Designing a minibinder against a predicted nucleotidyltransferase from Eubacteriales

A phenylalanine on a target helix is the landmark of this site, with greasy side chains close by and a cluster of aspartates to one side. The target is a predicted nucleotidyltransferase from Eubacteriales, possibly a single domain of it, and the binder is a 66-residue minibinder. Nothing here has been assayed: all structures and effects on binding are computed.

Target sequence: MDVIIEKIIQYFAGNNQISAVYLFGSAAKNLMGPKSDIDIAVLFETKVKSKMKRFDFILSAGIDLENIVGRPFDVVDILEAPLVLQHQILKTGKLLVENNRLARINFEVSSRRQYFDMLPLYTARNKNILQKFRG

Starting binder: MYTEEEIKELAFLLAMPGYAAGIPPDRETRKRQIKEMQEIQEELRAGTYKKDLAALKKYEEKIRSQ

The two are predicted to dock like this:
């Protein structure tokens, strides 16, 4: 795992289009099975406005990292992830790369605010969602 | 007939219209749509895409009017 994390950090470090990178899912919880994907979330700089170009980058990164590490990666654009997933990443994930600290902090504050603003609506539906996650 | 940039844009719009519109899919749906997008890219490169020619024409006009 430490070698895997180092390779992820090296891949993203110093990229001026990437504000932060998070490890999440089973790898972040030390619960990886032999067939588990390595889940990472990428926070882009706000200047990277094209949704398609961000999407193309995360697909390329997943391919590149799989070739480097020898395991499948699932790479997501955290700005395009649902608020529930953003909350899970921020709660249980690990920050691996911080190329822009101010952008990362601003994103995390905004994401948490949005999640809690929507929480009354999620409470009505969360019973069903939480049942899916308890399996 | 299409540039690589056009192939990527067309396939993205054809396979992932909700994602493109800012409606994020769940993980399973996203993975399925990515596979479909990659298949569409190959079909566009080969000139064999036939699944939804009306949508292709619509997106063609959209990306070329920008």
């Amino acid at each position: 795992m430490d070698v895997i994390i180092e390779k992820i950090i090296q891949y993203f470090a110093g990229n001026n289009q990437i504000s932060a990178v998070y490890l999440f899912g089973s790898a972040a919880k030390n619960l990886m099975g032999p067939k588990s994907d390595i889940d990472i979330a990428v926070l882009f700089e706000t200047k990277v406005k094209s949704k398609m170009k961000r999407f193309d980058f995360i697909l390329s990164a997943g391919i590149d990292l799989e070739n480097i590490v020898g395991r499948p990666f699932d790479v997501v654009d955290i700005l395009e992830a649902p608020l529930v997933l953003q909350h899970q990443i921020l709660k249980t994930g690990k920050l691996l790369v911080e190329n822009n600290r101010l952008a990362r902090i601003n994103f995390e504050v905004s994401s948490r605010r949005q999640y809690f603003d929507m929480l009354p609506l999620y409470t009505a539906r969360n019973k069903n969602i939480l049942q899916k996650f308890r399996g | 007939m299409y540039t690589e940039e056009e192939i990527k844009e067309l396939a993205f719009l054809l396979a992932m219209p909700g994602y493109a519109a800012g409606i994020p899919p769940d993980r399973e749906t996203r993975k399925r749509q990515i596979k479909e997008m990659q298949e569409i890219q190959e079909e566009l490169r080969a000139g064999t895409y036939k699944k939804d020619l009306a949508a292709l024409k619509k997106y063609e006009e959209k990306i070329r009017s920008q």

At the start, the binder's Phe12, Met16, Tyr19, Ile34 and Met37 surround the target's Phe55, while its Arg27, Arg30 and Lys31 face the aspartate cluster of Asp37, Asp39 and Asp74. Every replacement is in the binder. Each mutant is made from, and compared with, the best design so far, called the baseline.

Mutant 1. With Phe12Ile and Tyr19Met in place, the binder is predicted to fall far short of the baseline. In the baseline, Phe12 on the first helix rests against the target's Met52 and Phe55, and Tyr19 on the second lies against the target's Lys51, Phe55 and Glu80. The mutant has no reliable binding pose. Losing aromatic surface beside Phe55 is a plausible cause, though the replacements cannot be judged separately.

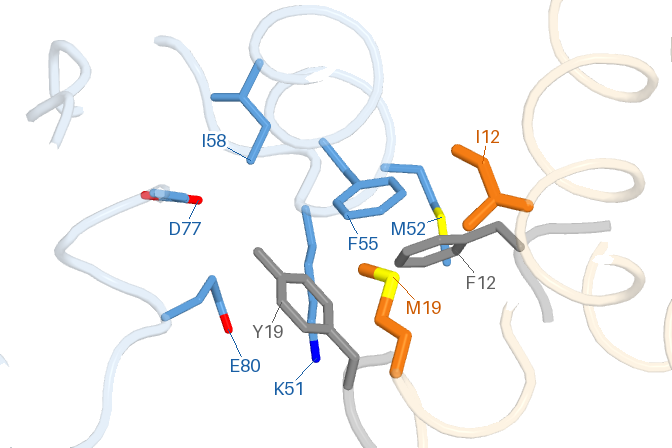
Phe12Ile and Tyr19Met near the target's Lys51, Met52, Phe55 and Glu80, with old side chains in gray, new ones in orange and target residues in blue. These views use one predicted model apiece and draw its polar contacts as dashes; a bond that most other predictions lack is treated as absent in the text.

Mutant 2. Swap in Arg30Glu and Gln41Leu, both on the third helix, and the binder ends up much weaker in the prediction. Arg30 forms a salt bridge with the target's Asp74, whereas Gln41 has no steady partner. The mutant cannot be placed with confidence. A glutamate facing the aspartates would probably be repelled, but Gln41Leu may also contribute.

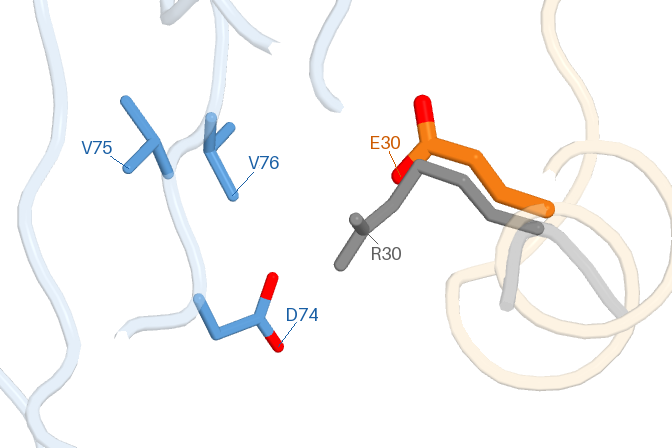
Arg30Glu beside the target's Asp74, Val75 and Val76.

Mutant 3. Introduced into the baseline, Lys8Glu and Glu9Asp produce a large loss in predicted binding. On the first helix, Lys8 pairs with the target's Asp56 and Glu9 leans on the target's Met52. No dependable pose emerges. Reversing the charge at position 8 would turn attraction into repulsion, and the shorter aspartate may not reach Met52; either could matter.

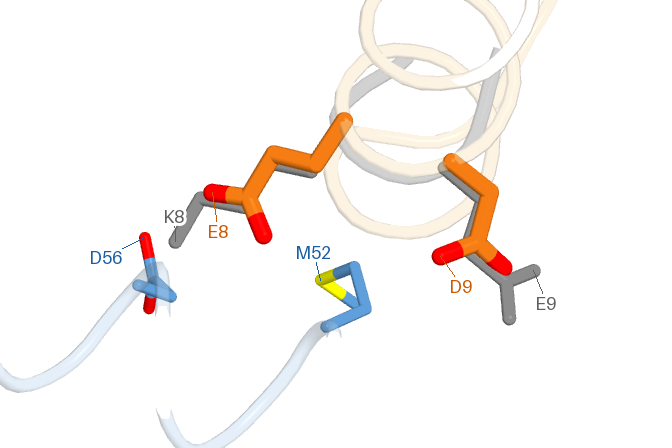
Lys8Glu and Glu9Asp laid onto the baseline pose, near the target's Met52 and Asp56.

Mutant 4. With Ile34Gln in place, the modelled binder appears to underperform the baseline. Gln34, on the third helix, touches the target's Phe55 and Leu59 just as isoleucine does, but it probably leaves a polar amide poorly satisfied on that greasy surface. Elsewhere, the binder's Phe12 picks up the target's Lys51, and its Glu9 loses Met52.

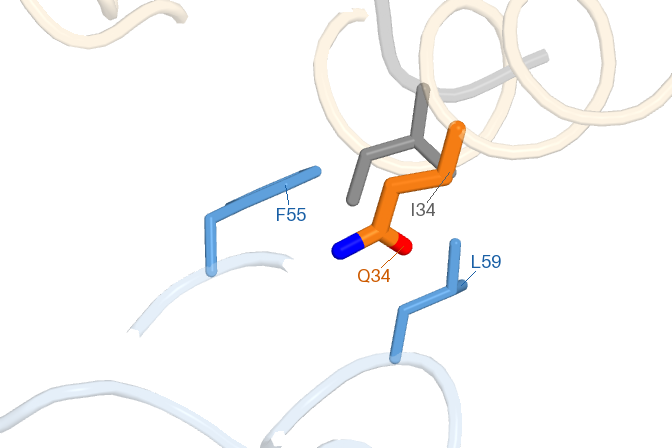
Ile34Gln against the target's Phe55 and Leu59.

Mutant 5. Swap in Tyr19Leu and the predicted result is a far weaker binder. Tyr19 spans the target's Lys51, Phe55 and Glu80, and its backbone hydrogen-bonds to Lys51. With leucine the pose becomes uncertain. This lone replacement suggests that hydrophobicity is not enough here, and that the reach or flat shape of the tyrosine matters.

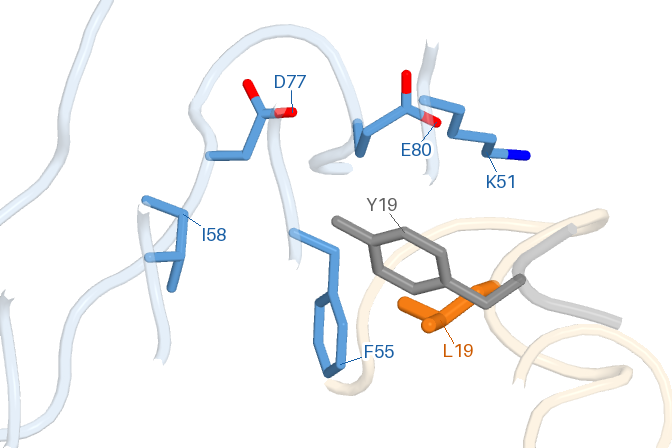
Tyr19Leu among the target's Lys51, Phe55 and Glu80.

Mutant 6. Introduced into the baseline, Gly22Gln produces a steep drop in computed binding. Gly22 sits in a loop and only grazes the target's Lys51, yet the mutant has no convincing pose. So faint a contact does not explain the result; the loop may need a backbone shape that glycine adopts most easily.

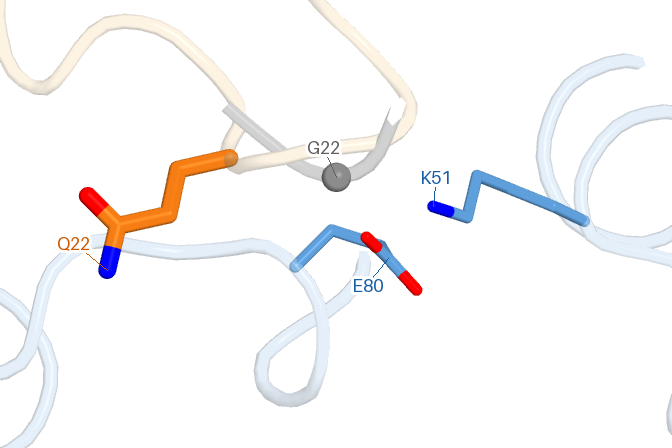
Gly22Gln laid onto the baseline pose, near the target's Lys51 and Glu80.

Mutant 7. With Glu9His in place, the binder is expected to bind less well than the baseline. Histidine keeps the contact with the target's Met52, but the binder's Tyr19 no longer lies against the target's Lys51, and the backbone of Ala20 loses its hydrogen bond to that lysine. The binder's Arg27 and Arg30 gain contacts with the target's Asp37 and Val76, respectively, which apparently do not compensate.

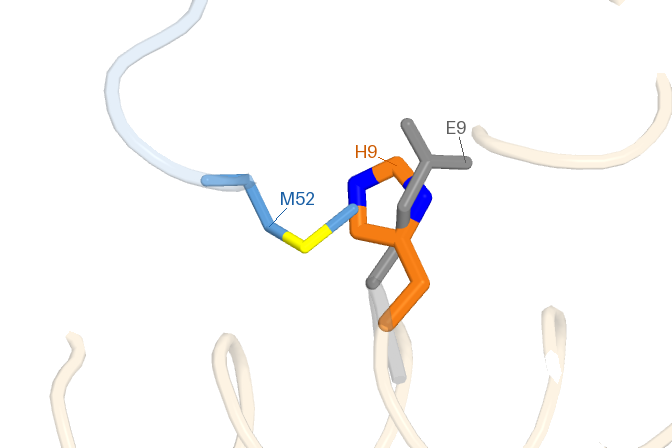
Glu9His beside the target's Met52.

Mutant 8. Swap in Met16Trp and the binder ends up much weaker in the model. Met16 reaches from a loop to the target's Phe55, and with tryptophan no trustworthy pose is found. The rigid indole is probably too bulky for a space that flexible methionine can fit.

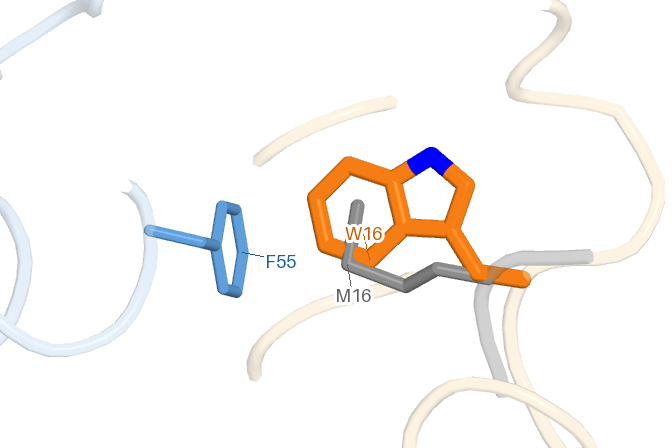
Met16Trp laid onto the baseline pose, next to the target's Phe55.

Mutant 9. Introduced into the baseline, Pro24Tyr produces a gain in predicted binding. From its loop, Pro24 touches only the target's Pro82, whereas tyrosine extends across Glu80, Ala81 and Pro82. The broad ring likely helps by covering more of this target loop. The binder's Phe12 also gains contact with the target's Lys51. This mutant becomes the baseline.

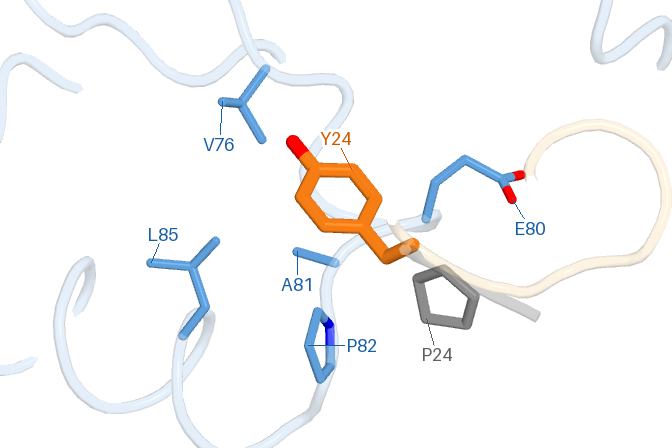
Pro24Tyr beside the target's Glu80, Ala81 and Pro82.

Mutant 10. With Glu9Ile and Ala21Val in place, the binder is predicted to lag far behind the baseline. Position 9 only brushes the target's Met52, before and after, and Val21 on the second helix loses alanine's faint contact with the target's Lys51. The pose shifts, and the binder's Phe12 also leaves Lys51. Both new side chains are beta-branched and may unsettle their helices, though neither is tested alone.

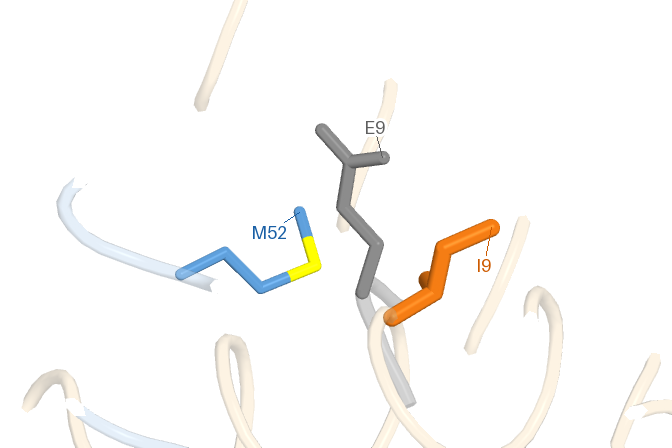
Glu9Ile near the target's Met52.

Mutant 11. Swap in Tyr19Lys and the computed outcome is a far weaker binder. The tyrosine's contacts with the target's Lys51, Phe55 and Glu80 give way to an uncertain pose. Lysine could in principle pair with Glu80, but it would also sit near the positive Lys51, and like leucine it offers Phe55 no ring.

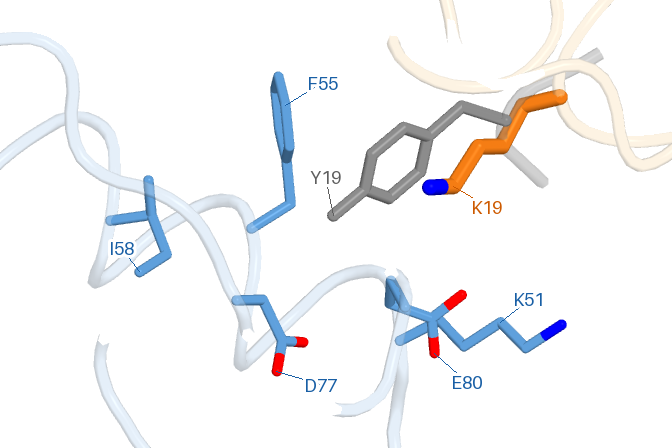
Tyr19Lys among the target's Lys51, Phe55 and Glu80.

Mutant 12. Introduced into the baseline, Glu5Asp and Tyr19Gln produce a large loss in modelled binding. Glu5, on the first helix, forms a salt bridge with the target's Lys53, which aspartate may be too short to keep. The mutant has no reliable pose. The other results at position 19 suggest that removing the tyrosine could suffice, so little can be said about Glu5Asp.

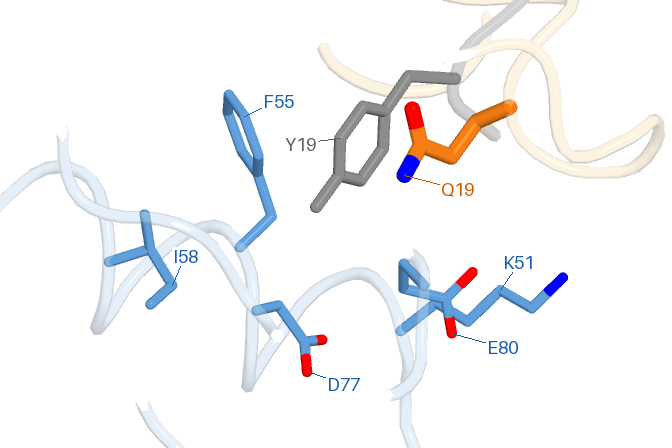
Tyr19Gln among the target's Lys51, Phe55 and Glu80.

Mutant 13. With Met16Leu and Arg30Lys in place, the modelled binder appears to outbind the baseline. Leu16 keeps methionine's contact with the target's Phe55. Lys30 keeps the salt bridge to the target's Asp74 and adds a hydrogen bond to the backbone of Val75. That bond may help, as may a snugger fit by leucine, but the credit cannot be divided. Both replacements pass into the new baseline.

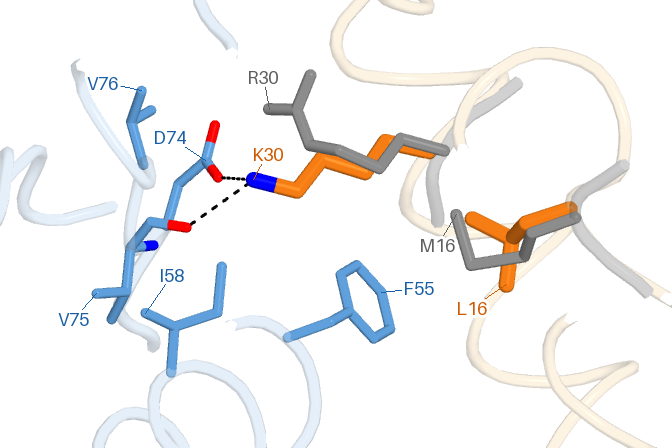
Met16Leu and Arg30Lys near the target's Phe55, Asp74 and Val75.

Mutant 14. Swap in Ile34Gln, this time on the updated baseline, and the binder ends up far weaker in the prediction. Glutamine again retains the contacts with the target's Phe55 and Leu59, pointing to polarity as the likely problem. The contacts do not show why the penalty is larger than in mutant 4.

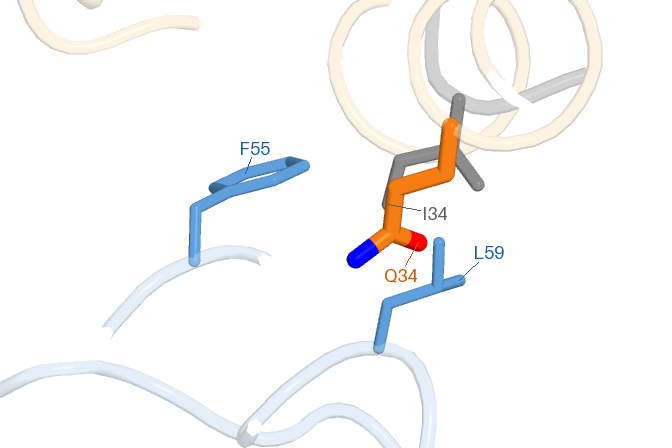
Ile34Gln beside the target's Phe55 and Leu59.

Mutant 15. Introduced into the baseline, Lys8Pro produces a loss in predicted binding. Lys8 lies against the target's Asp56 and forms a salt bridge with it, while proline merely skims the target's Met52. The missing charge pair is a likely cause, and proline may also distort the first helix.

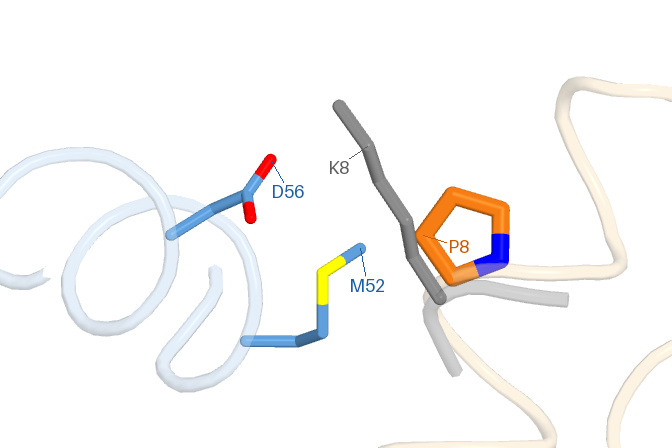
Lys8Pro near the target's Met52 and Asp56.

Mutant 16. With Leu16Phe in place, the binder is expected to do much worse than the baseline. Phe16 still meets the target's Phe55, but the binder's Ile34 loses its contact there, while Tyr24 gains one with the target's Val76. Together with the tryptophan result, this suggests that a ring at position 16 crowds the side chains around Phe55.

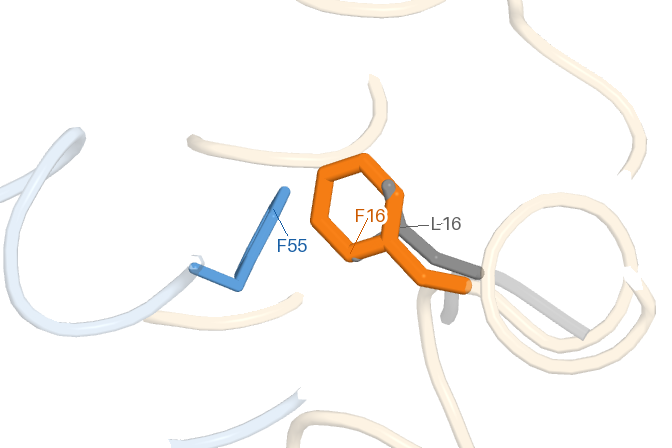
Leu16Phe against the target's Phe55.

Mutant 17. Swap in Gln38Met and the modelled binder ends up binding much like the baseline. Gln38, on the third helix, lightly touches the target's Leu59 and Ile63, and methionine only brushes Leu59. The position seems too peripheral for extra hydrophobicity to pay, and Gln38 stays.

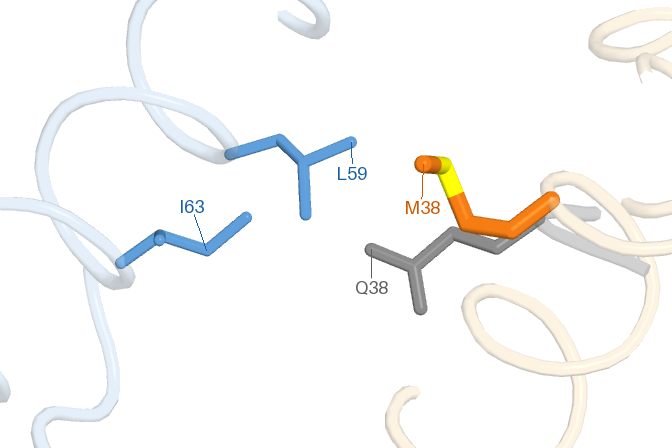
Gln38Met near the target's Leu59 and Ile63.

Mutant 18. Introduced into the baseline, Met37Tyr produces a gain in computed binding. Met37, on the third helix, touches only the target's Phe55. Tyrosine covers Phe55 and Leu59 and hydrogen-bonds to the target's Asp56, so a ring tipped with a hydroxyl seems to suit this border between greasy and charged surface. The binder's Tyr19 loses its backbone hydrogen bond to the target's Lys51. Tyr37 is carried forward.

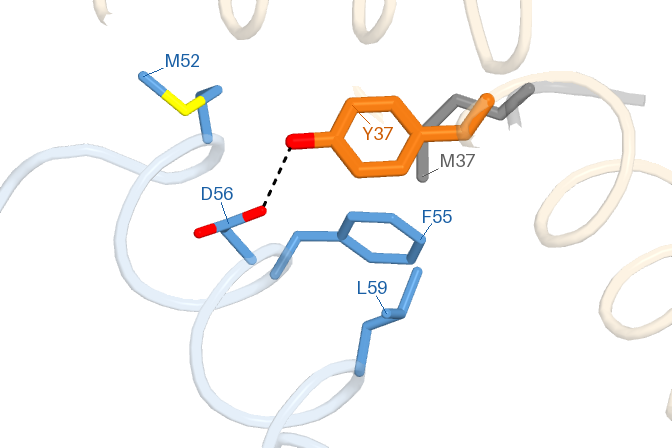
Met37Tyr among the target's Phe55, Asp56 and Leu59.

Mutant 19. With Phe12Tyr and Ile34His in place, the binder is predicted to underperform the baseline. Tyr12 keeps the target's Met52 and Phe55 but loses Lys51, and His34 still touches the target's Phe55 and Leu59. The binder's Lys8 and Glu9 both leave Met52, and a backbone hydrogen bond to Lys51 forms from Tyr19 as the one from Ala20 disappears. Both replacements add polarity beside Phe55, and either may be responsible.

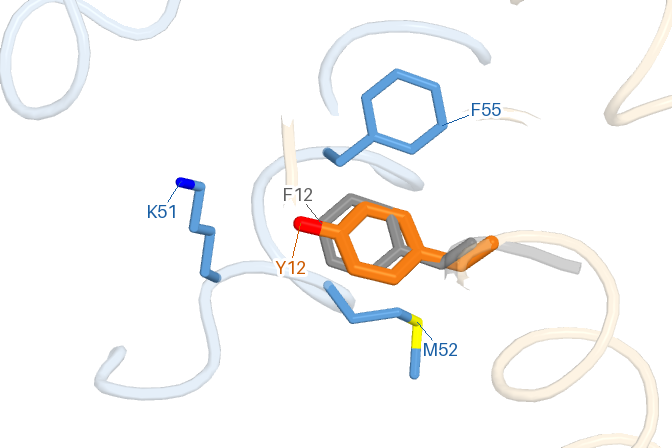
Phe12Tyr near the target's Lys51, Met52 and Phe55.

The best design overall is mutant 18, which carries Met16Leu, Pro24Tyr, Arg30Lys and Met37Tyr. It is predicted to bind far better than the starting design, and its interface is modelled with confidence.

Final binder: MYTEEEIKELAFLLALPGYAAGIYPDRETKKRQIKEYQEIQEELRAGTYKKDLAALKKYEEKIRSQ

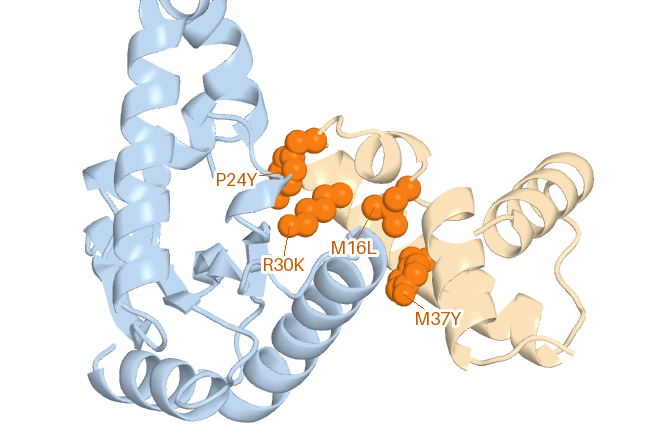
The whole final complex, with the target in pale blue, the binder in pale orange and side chains that differ from the start as orange spheres.

The predictions favor a close-fitting, largely hydrophobic collar around the target's Phe55. On the binder, that means tyrosine at 19, an aliphatic side chain such as leucine at 16, isoleucine at 34 and phenylalanine at 12, though position 12 is never varied alone. Tyrosine is also favored at 24, over the target loop from Glu80 to Pro82, and at 37, where it can cover the target's Leu59 and bond to Asp56.

Around this core, the favored design matches charges. Its Arg27, Lys30 and Lys31 face the aspartate cluster, its Lys8 meets the target's Asp56, and its Glu5 meets the target's Lys53. Glutamate at 9 and glycine at 22 are worth keeping despite their modest contacts. The predictions argue against rings at 16, polar side chains at 34, non-aromatic replacements at 19, proline at 8 and, less certainly, acidic residues opposite the target's aspartates.